# A minibinder for a Natrialbaceae twin-arginine translocation signal domain-containing protein

The surface this binder covers is a patch of strands and adjoining loops on a twin-arginine translocation signal domain-containing protein from Natrialbaceae. It mixes acidic, basic and nonpolar side chains with exposed backbone. The binder, 94 residues long, lays two helices and the loop between them across it.

Target sequence: MPSGYSRRQLVGTALGGAGAVLAGGYTWNQYATRRHLRFRPLEAVNESADAITLEITVEREGFESPRTVLLEPVGNEGDDDRSRLPGRWTKHADEWTIRAEHGEQRLELEAAVITDRLEGAGWGPDCAHVTIVVTATGDLESRIAPSETC

Starting binder sequence: HDDDEEERRLAREMERILRLMRRLARTHQRMLEQLEDSEDADSEENQMLMFMHEFQIRMYVMTIRMGERLFRRNPETAVRLMREMYELRARAAQ

Predicted complex (target, then binder):
């Protein structure tokens, strides 16, 4: 195929279309990455009086990372009632979904939900502090806040 | 009367062994946190080490669940086997 495509681009550029192209590209990039977040950190916390095991999966299209986390009861020495969950989401912004299971309880956080909760909390750059919590009453919950270490 | 006492004793022993197993598993969780903090966190070697620690945690959890299931059917056997498995894993973790 001939490269007639480049002739049209040259004409568009010569007529001052560069400003519109840059503005459109900037707006599209903001829209396309609006739901891309890093988790710094993704954390699991046990506020209950029981030792627990959590199953936490972080995923996006084409990638799934299941994690098993053991947490001691609240008030244990050595901060064994909490753990960070490292992974690609720590450094790579993407449309991450988090699923968590505790017994029969299930929780799902889609990228859109995380983003919306950050915007309501005075959100900063492209990362969040996400905490999966088993509360003192044994309820599986999530807490989402701006990350202090972006 | 004697059966109830023995059942309670075996339950306490099983609970103790399971706590020890969980402690070994948590050493792997701490290693995952340390690897995330390292300068070379994204390296192929560190990614392989993280996978290995995650695999070990999963194996400990499966072992614990198997032991809990066996305890319901045969408490004496469950305690004995789990103690032996703990001792092997503890030695390997040294």
């Amino acid at each position: 195929m001939p490269s007639g495509y480049s002739r049209r681009q040259l004409v568009g550029t010569a007529l001052g279309g560069a400003g519109a192209v840059l503005a459109g590209g900037y707006t599209w990039n903001q829209y396309a990455t609006r739901r891309h977040l890093r988790f710094r950190p993704l954390e699991a916390v046990n506020e209950s009086a029981d030792a627990i095991t959590l199953e936490i999966t972080v995923e996006r299209e084409g990638f799934e990372s299941p994690r098993t986390v053991l947490l001691e009861p609240v008030g244990n020495e050595g901060d064994d009632d909490r753990s960070r969950l490292p992974g690609r989401w720590t450094k790579h912004a993407d449309e991450w979904t988090i699923r968590a299971e505790h017994g029969e309880q299930r929780l799902e956080l889609e990228a859109a939900v995380i983003t919306d909760r950050l915007e309501g909390a005075g959100w900063g750059p492209d990362c969040a502090h996400v905490t999966i919590v088993v509360t003192a009453t044994g309820d599986l919950e999530s807490r989402i806040a701006p990350s202090e270490t972006c | 009367h004697d059966d109830d006492e023995e059942e309670r004793r075996l339950a306490r022993e099983m609970e103790r062994i399971l706590r020890l197993m969980r402690r070994l598993a948590r050493t792997h969780q701490r290693m995952l946190e340390q690897l995330e903090d390292s300068e070379d966190a994204d390296s192929e070697e560190n990614q392989m080490l993280m996978f290995m620690h995650e695999f070990q945690i999963r194996m400990y959890v499966m072992t614990i669940r198997m032991g809990e299931r066996l305890f319901r059917r045969n408490p004496e056997t469950a305690v004995r086997l789990m103690r032996e498995m703990y001792e092997l894993r503890a030695r390997a973790a040294q």

All structures and effects described here come from computation, and none was measured in an experiment. Each step makes one swap in the binder and compares the result with the reference, the best design up to that point. The starting design is the first reference.

## The target's strands and basic flank

Step 1 is Glu33Trp, in the binder's first helix. The glutamate hydrogen-bonds to target Ser83 and to the backbone of target Arg84, and also rests against that arginine. The variant is predicted to bind more weakly. It cannot be placed reliably on the target, so its contacts are unknown, but a bulky indole probably fits poorly at this polar spot.

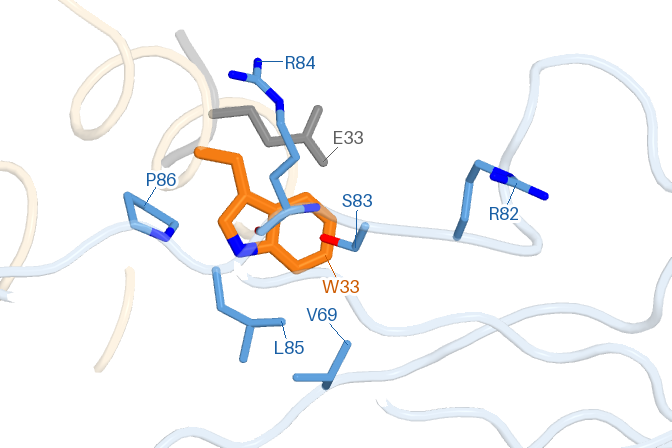
Glu33Trp overlaid on the reference pose near target Ser83, Arg84 and Pro86, with the old side chain gray, the new one orange and target residues blue. These views use one predicted model apiece and draw its polar contacts as dashes; the description keeps to bonds found in a majority of the models.

Step 2, Ile57Asn, changes a second-helix residue that lies against target Thr68. Predicted binding is much weaker, and no dependable arrangement of the complex emerges. Isoleucine can cover the nonpolar part of a threonine, whereas an amide there would likely give up water without finding good hydrogen-bond partners.

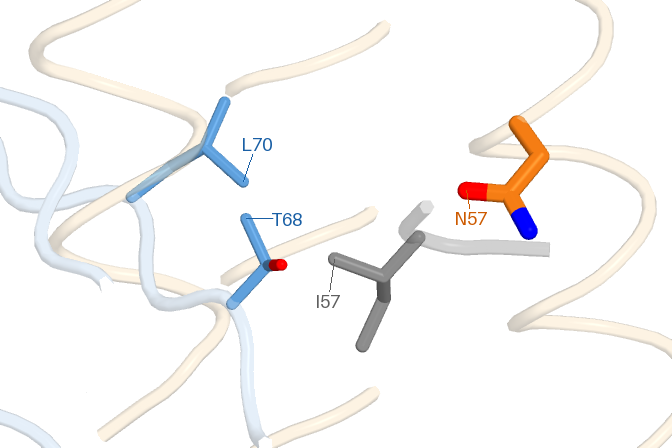
Ile57Asn overlaid on the reference pose, beside target Thr68 and Leu70.

A turn away, binder Glu54 leans on target Arg67 and hydrogen-bonds to the backbone of target Thr68. Step 3 makes it Glu54Arg, and the design is expected to bind more weakly. Its position on the target is uncertain. Reversing the charge next to an arginine plausibly turns attraction into repulsion.

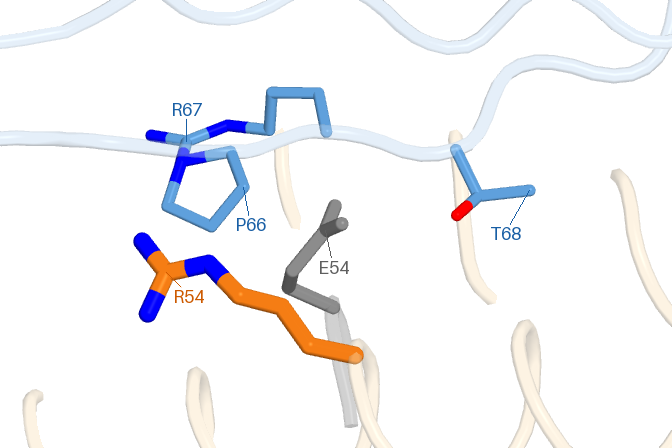
Glu54Arg with target Pro66, Arg67 and Thr68.

Step 4 is Asp42Gln, in the binder's connecting loop, where the aspartate forms a salt bridge with target Lys91. This design is predicted to bind far more weakly, and it has no well-defined placement. A neutral amide cannot form an ion pair, so the loop may rely on its negative charge to hold on to the target's basic flank.

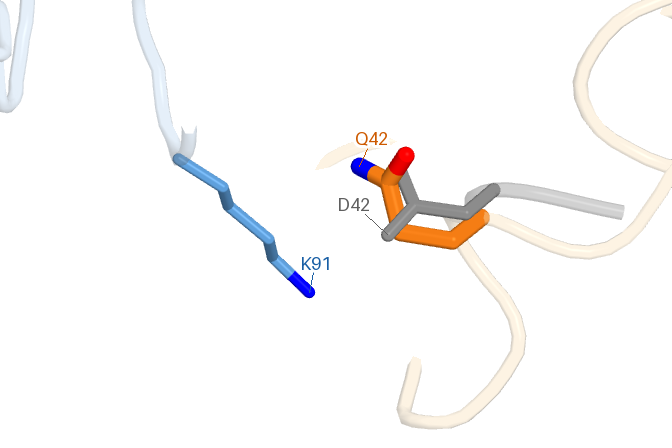
Asp42Gln beside target Lys91.

Step 5, Glu54Gln, returns to the glutamate that meets target Arg67 and the Thr68 backbone. Modelled binding weakens. Glutamine still lies against Arg67 but misses the backbone hydrogen bond. Elsewhere, binder Glu36 loses its salt bridge to target Arg84, and binder Arg22 trades a hydrogen bond to the target Ile52 backbone for contact with Ala51. Since glutamine has nearly the shape of glutamate, the carboxylate itself seems to matter.

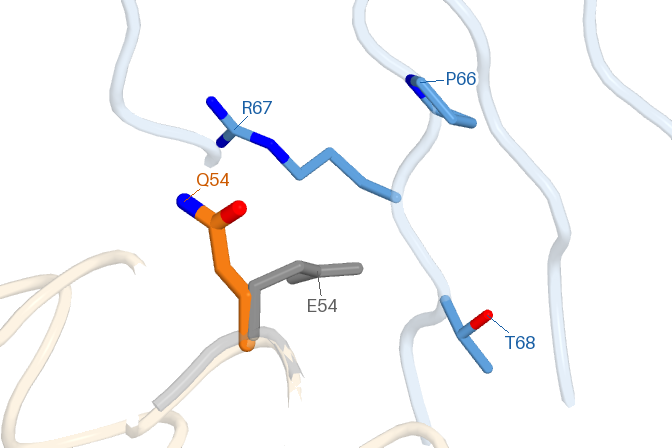
Glu54Gln next to target Pro66, Arg67 and Thr68.

In step 6, Ile64Val trims a second-helix side chain that only grazes target Leu70. The prediction is weaker binding. Valine makes no consistent contact with the target. Binder Arg26 and Ile57 gain contact with target Leu70, and binder Glu36 pairs with target Arg67, while binder Ala25, Arg26 and Leu32 lose their packing against target Leu70, Asp80 and Pro86, respectively. These mixed changes do not clearly explain the result.

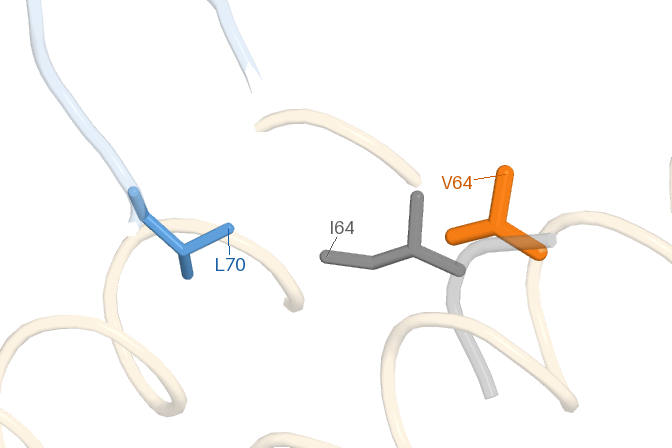
Ile64Val near target Leu70.

Step 7, Glu33Lys, replaces the glutamate that bonds to target Ser83 and the Arg84 backbone. The binder is predicted to hold much more weakly, and how it would sit is unresolved. Lysine cannot accept hydrogen bonds as glutamate does, and its long side chain probably brings positive charge too near target Arg84.

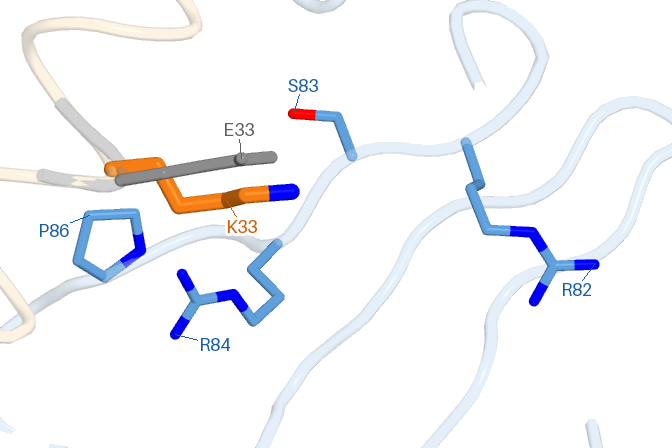
Glu33Lys superimposed on the reference pose, with target Arg82, Ser83, Arg84 and Pro86.

Step 8 is Glu36Arg, a turn further along the first helix. This glutamate forms a salt bridge with target Arg84, touches target Pro86 and Thr90, and hydrogen-bonds to the threonine. Computed binding is far weaker. There is no trustworthy complex to inspect, but the swap removes an ion pair and likely sets one arginine against another.

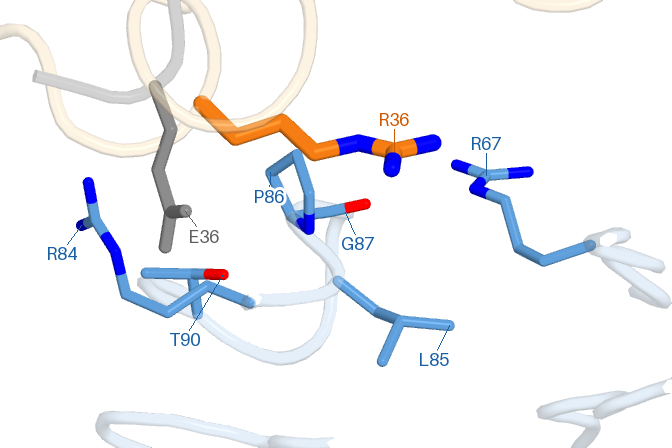
Glu36Arg overlaid on the reference pose, among target Arg67, Arg84, Pro86 and Thr90.

## The target backbone from Thr68 to Glu72

Binder Gln29 rests on target Val69 and Leu70 and hydrogen-bonds to the Leu70 backbone. With Gln29Phe, step 9, the design is expected to bind much more weakly, and its contacts cannot be assigned with confidence. Although the neighboring side chains are nonpolar, a phenyl ring offers the backbone no hydrogen-bond partner and may also be too wide for the space.

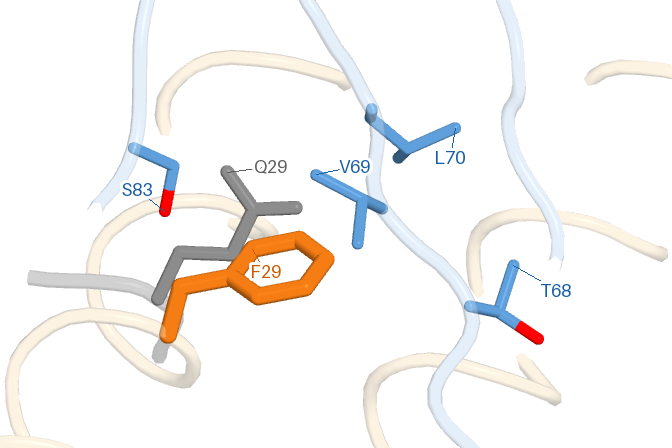
Gln29Phe with target Thr68, Val69, Leu70 and Ser83.

Step 10, Glu54Leu, puts a nonpolar side chain where glutamate touches target Arg67 and bonds to the Thr68 backbone. Predicted binding weakens sharply, leaving no reliable docking arrangement. Leucine supplies neither the negative charge nor the hydrogen bond. Together with the arginine and glutamine results, this suggests that simply filling the space beside Arg67 is not enough.

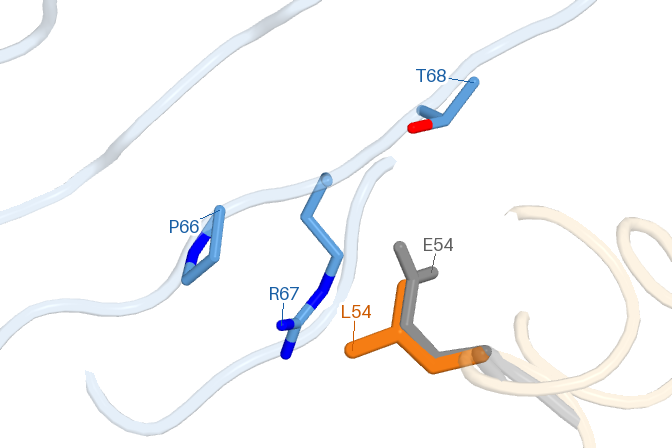
Glu54Leu superimposed on the reference pose, beside target Pro66, Arg67 and Thr68.

Step 11 is Arg22Ile. This first-helix arginine pairs with target Glu72, lies across target Leu70, and hydrogen-bonds to target Thr53 and the backbones of Ile52 and Leu71. The variant is predicted to bind far more weakly, and its orientation is unclear. Isoleucine might preserve some nonpolar contact, but it presumably lacks the reach, charge and hydrogen-bond donors that tie these target residues together.

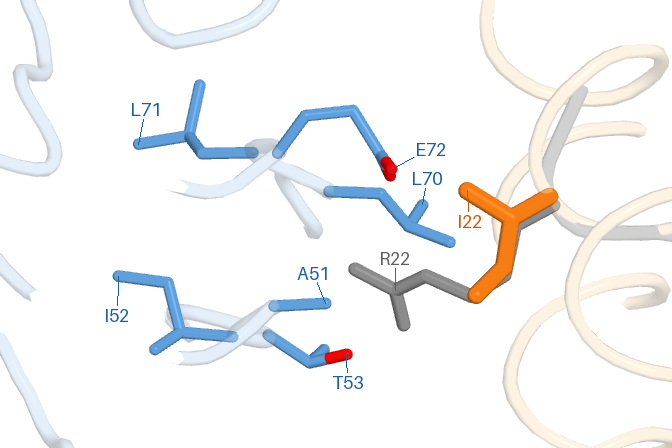
Arg22Ile overlaid on the reference pose, with target Ile52, Thr53, Leu70, Leu71 and Glu72.

## The binder's first helix

Step 12, Glu33Asn, alters the residue that contacts target Ser83 and Arg84. The design is predicted to bind much more tightly and becomes the reference, so Asn33 is carried forward.

Asparagine keeps the hydrogen bond to the Arg84 backbone, gives up the one to Ser83, and rests on target Pro86 instead of Arg84. Binder Glu36 switches its salt bridge from target Arg84 to Arg67, and binder Asp37 meets target Pro86 as binder Leu32 leaves it. Further off, binder Arg22 gains target Ala51 and loses its bond to the Ile52 backbone. Unlike tryptophan or lysine, a short neutral amide may satisfy the backbone while letting the helix settle into a better position.

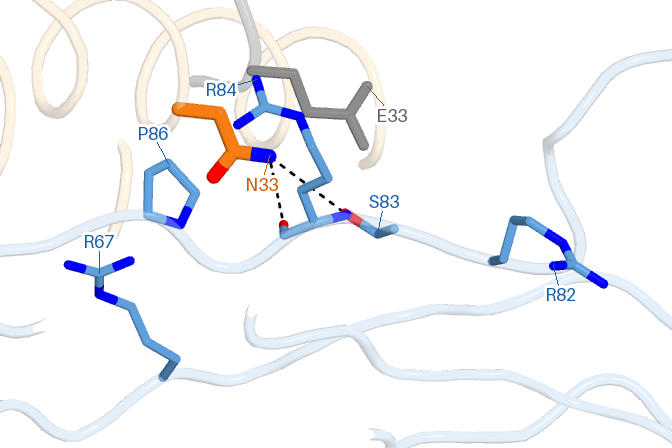
Glu33Asn among target Arg67, Ser83, Arg84 and Pro86.

Step 13 makes the neighboring swap Leu32Val. In the new reference, this leucine only brushes target Arg67. Modelled binding tightens, and the design with both Asn33 and Val32 takes over as the reference. Valine sits against Arg67, and binder Asp42 gains a salt bridge with target Arg88. The compact, branched side chain may fit alongside Arg67 more readily than the longer leucine does.

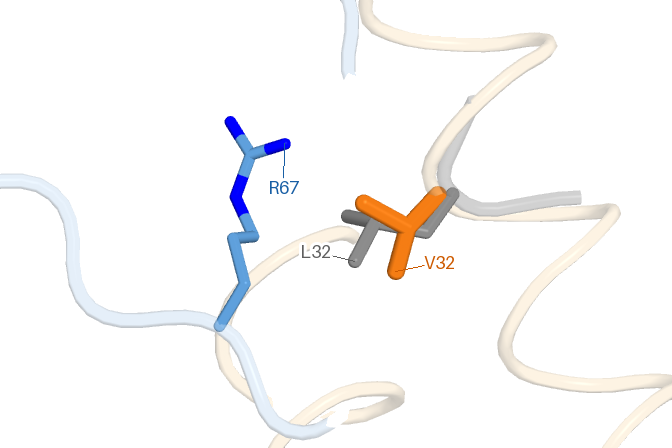
Leu32Val beside target Arg67.

Step 14, Met14Leu, changes a residue earlier in the same helix that has no lasting contact with the target. Predicted binding is essentially unchanged, and the reference keeps its methionine. Leucine does not engage the target either, which probably explains why exchanging these similarly sized nonpolar residues matters so little.

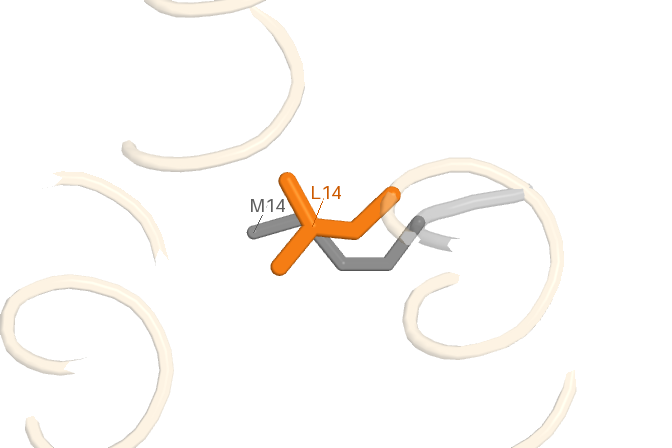
Met14Leu, with no target residue near enough to be drawn.

## Side chains facing the target's Arg67 to Leu70 strand

Step 15 is Ile57Val, which shortens the side chain resting on target Thr68 by one carbon. The variant is expected to bind more weakly. Valine still touches Thr68, but binder Glu54 exchanges its hydrogen bond to that residue's backbone for a salt bridge with target Arg67, and binder Asp42 loses its pairing with target Arg88. Taken with Ile57Asn, this suggests that the position needs enough bulk as well as nonpolar character, perhaps to set the spacing between helix and strand.

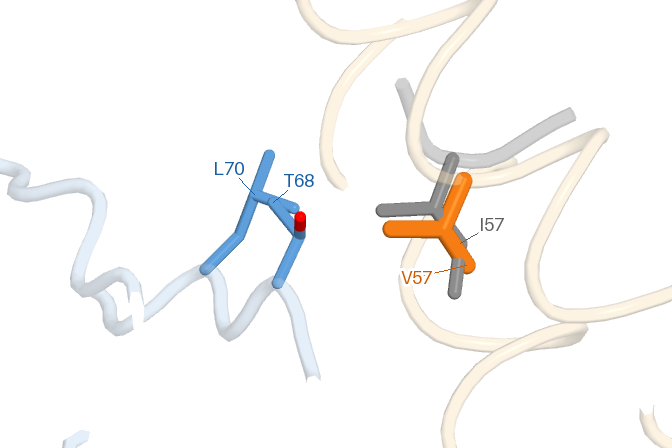
Ile57Val with target Thr68 and Leu70.

Step 16 tries Glu54Arg on the current reference, where the glutamate still meets target Arg67 and the Thr68 backbone. Here the design is predicted to bind far more weakly. The new arginine puts its positive charge close to Arg67 and makes no bond to Thr68. Binder Gln29, Val32 and Asp42 also lose their respective contacts with target Val69, Arg67 and Arg88. Local repulsion appears to unsettle a wider part of the interface.

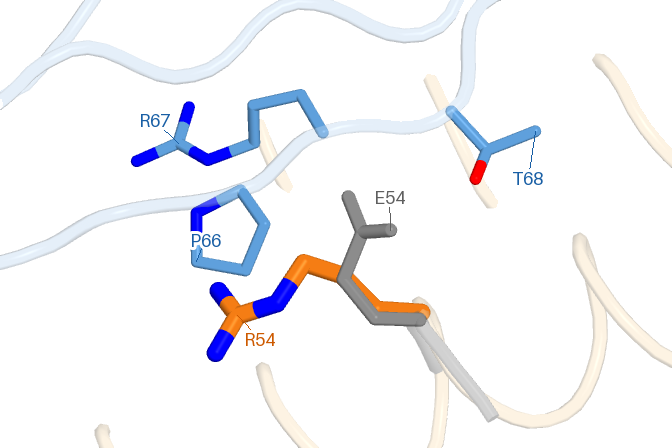
Glu54Arg alongside target Pro66, Arg67 and Thr68.

Step 17, Arg22Tyr, replaces an arginine that now lies against target Ala51 and Leu70 and pairs with target Glu72. Computed binding is much weaker, with no convincing placement on the target. Tyrosine offers a broad ring and a hydroxyl but, like isoleucine, no positive charge, so the missing salt bridge is a likely cause in both cases.

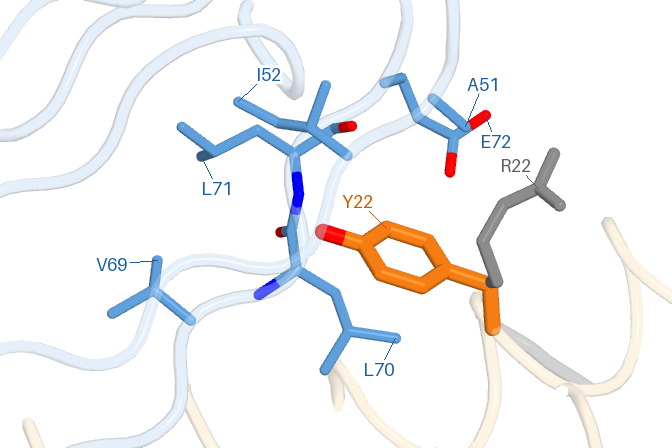
Arg22Tyr overlaid on the reference pose, near target Ala51, Leu70 and Glu72.

## The interface as a whole

The best design overall comes from step 13 and carries Leu32Val and Glu33Asn. It is predicted to bind much more tightly than the starting design, and its interface is modelled with confidence.

Final binder sequence: HDDDEEERRLAREMERILRLMRRLARTHQRMVNQLEDSEDADSEENQMLMFMHEFQIRMYVMTIRMGERLFRRNPETAVRLMREMYELRARAAQ

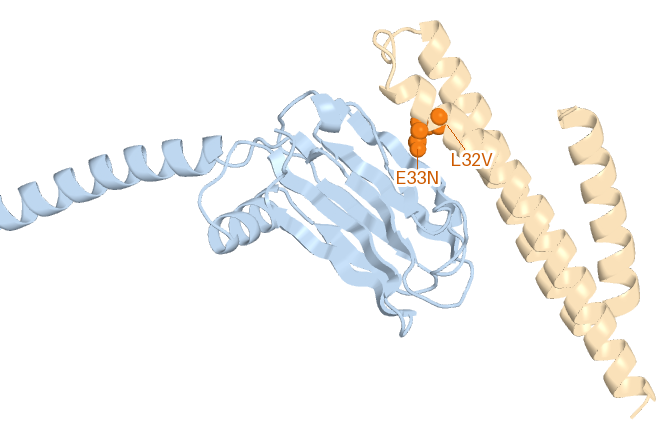
The whole final complex, with the target pale blue, the binder pale orange, and the side chains from Leu32Val and Glu33Asn as orange spheres.

The predictions favor a binder whose charges complement the two ends of the site. At the acidic end, binder Arg22 pairs with target Glu72, and binder Arg26 with target Glu72 and Asp80. At the basic end, binder Glu36, Asp37 and Asp42 pair with target Arg67, Arg84 and Arg88, respectively, while the backbone of binder Ser38 bonds to target Lys91.

Between those ends, the favored side chains hydrogen-bond to exposed target backbone: glutamine at binder position 29 to Leu70, glutamate at 54 to Thr68, and a short, neutral asparagine at 33 to Arg84. Nonpolar residues do best when sized to their spot, with valine at binder position 32 and isoleucine at 57 and 64. Binder Ala25 and Val61 add packing around target Leu70, although they, like binder Arg26, Asp37 and Ser38, are untested by any swap.

The predictions argue against positive charge at binder positions 33, 36 and 54, against neutral replacements at 22, 42 and 54, against aromatic bulk at 29 and 33, and against trimming the isoleucine at 57 or 64.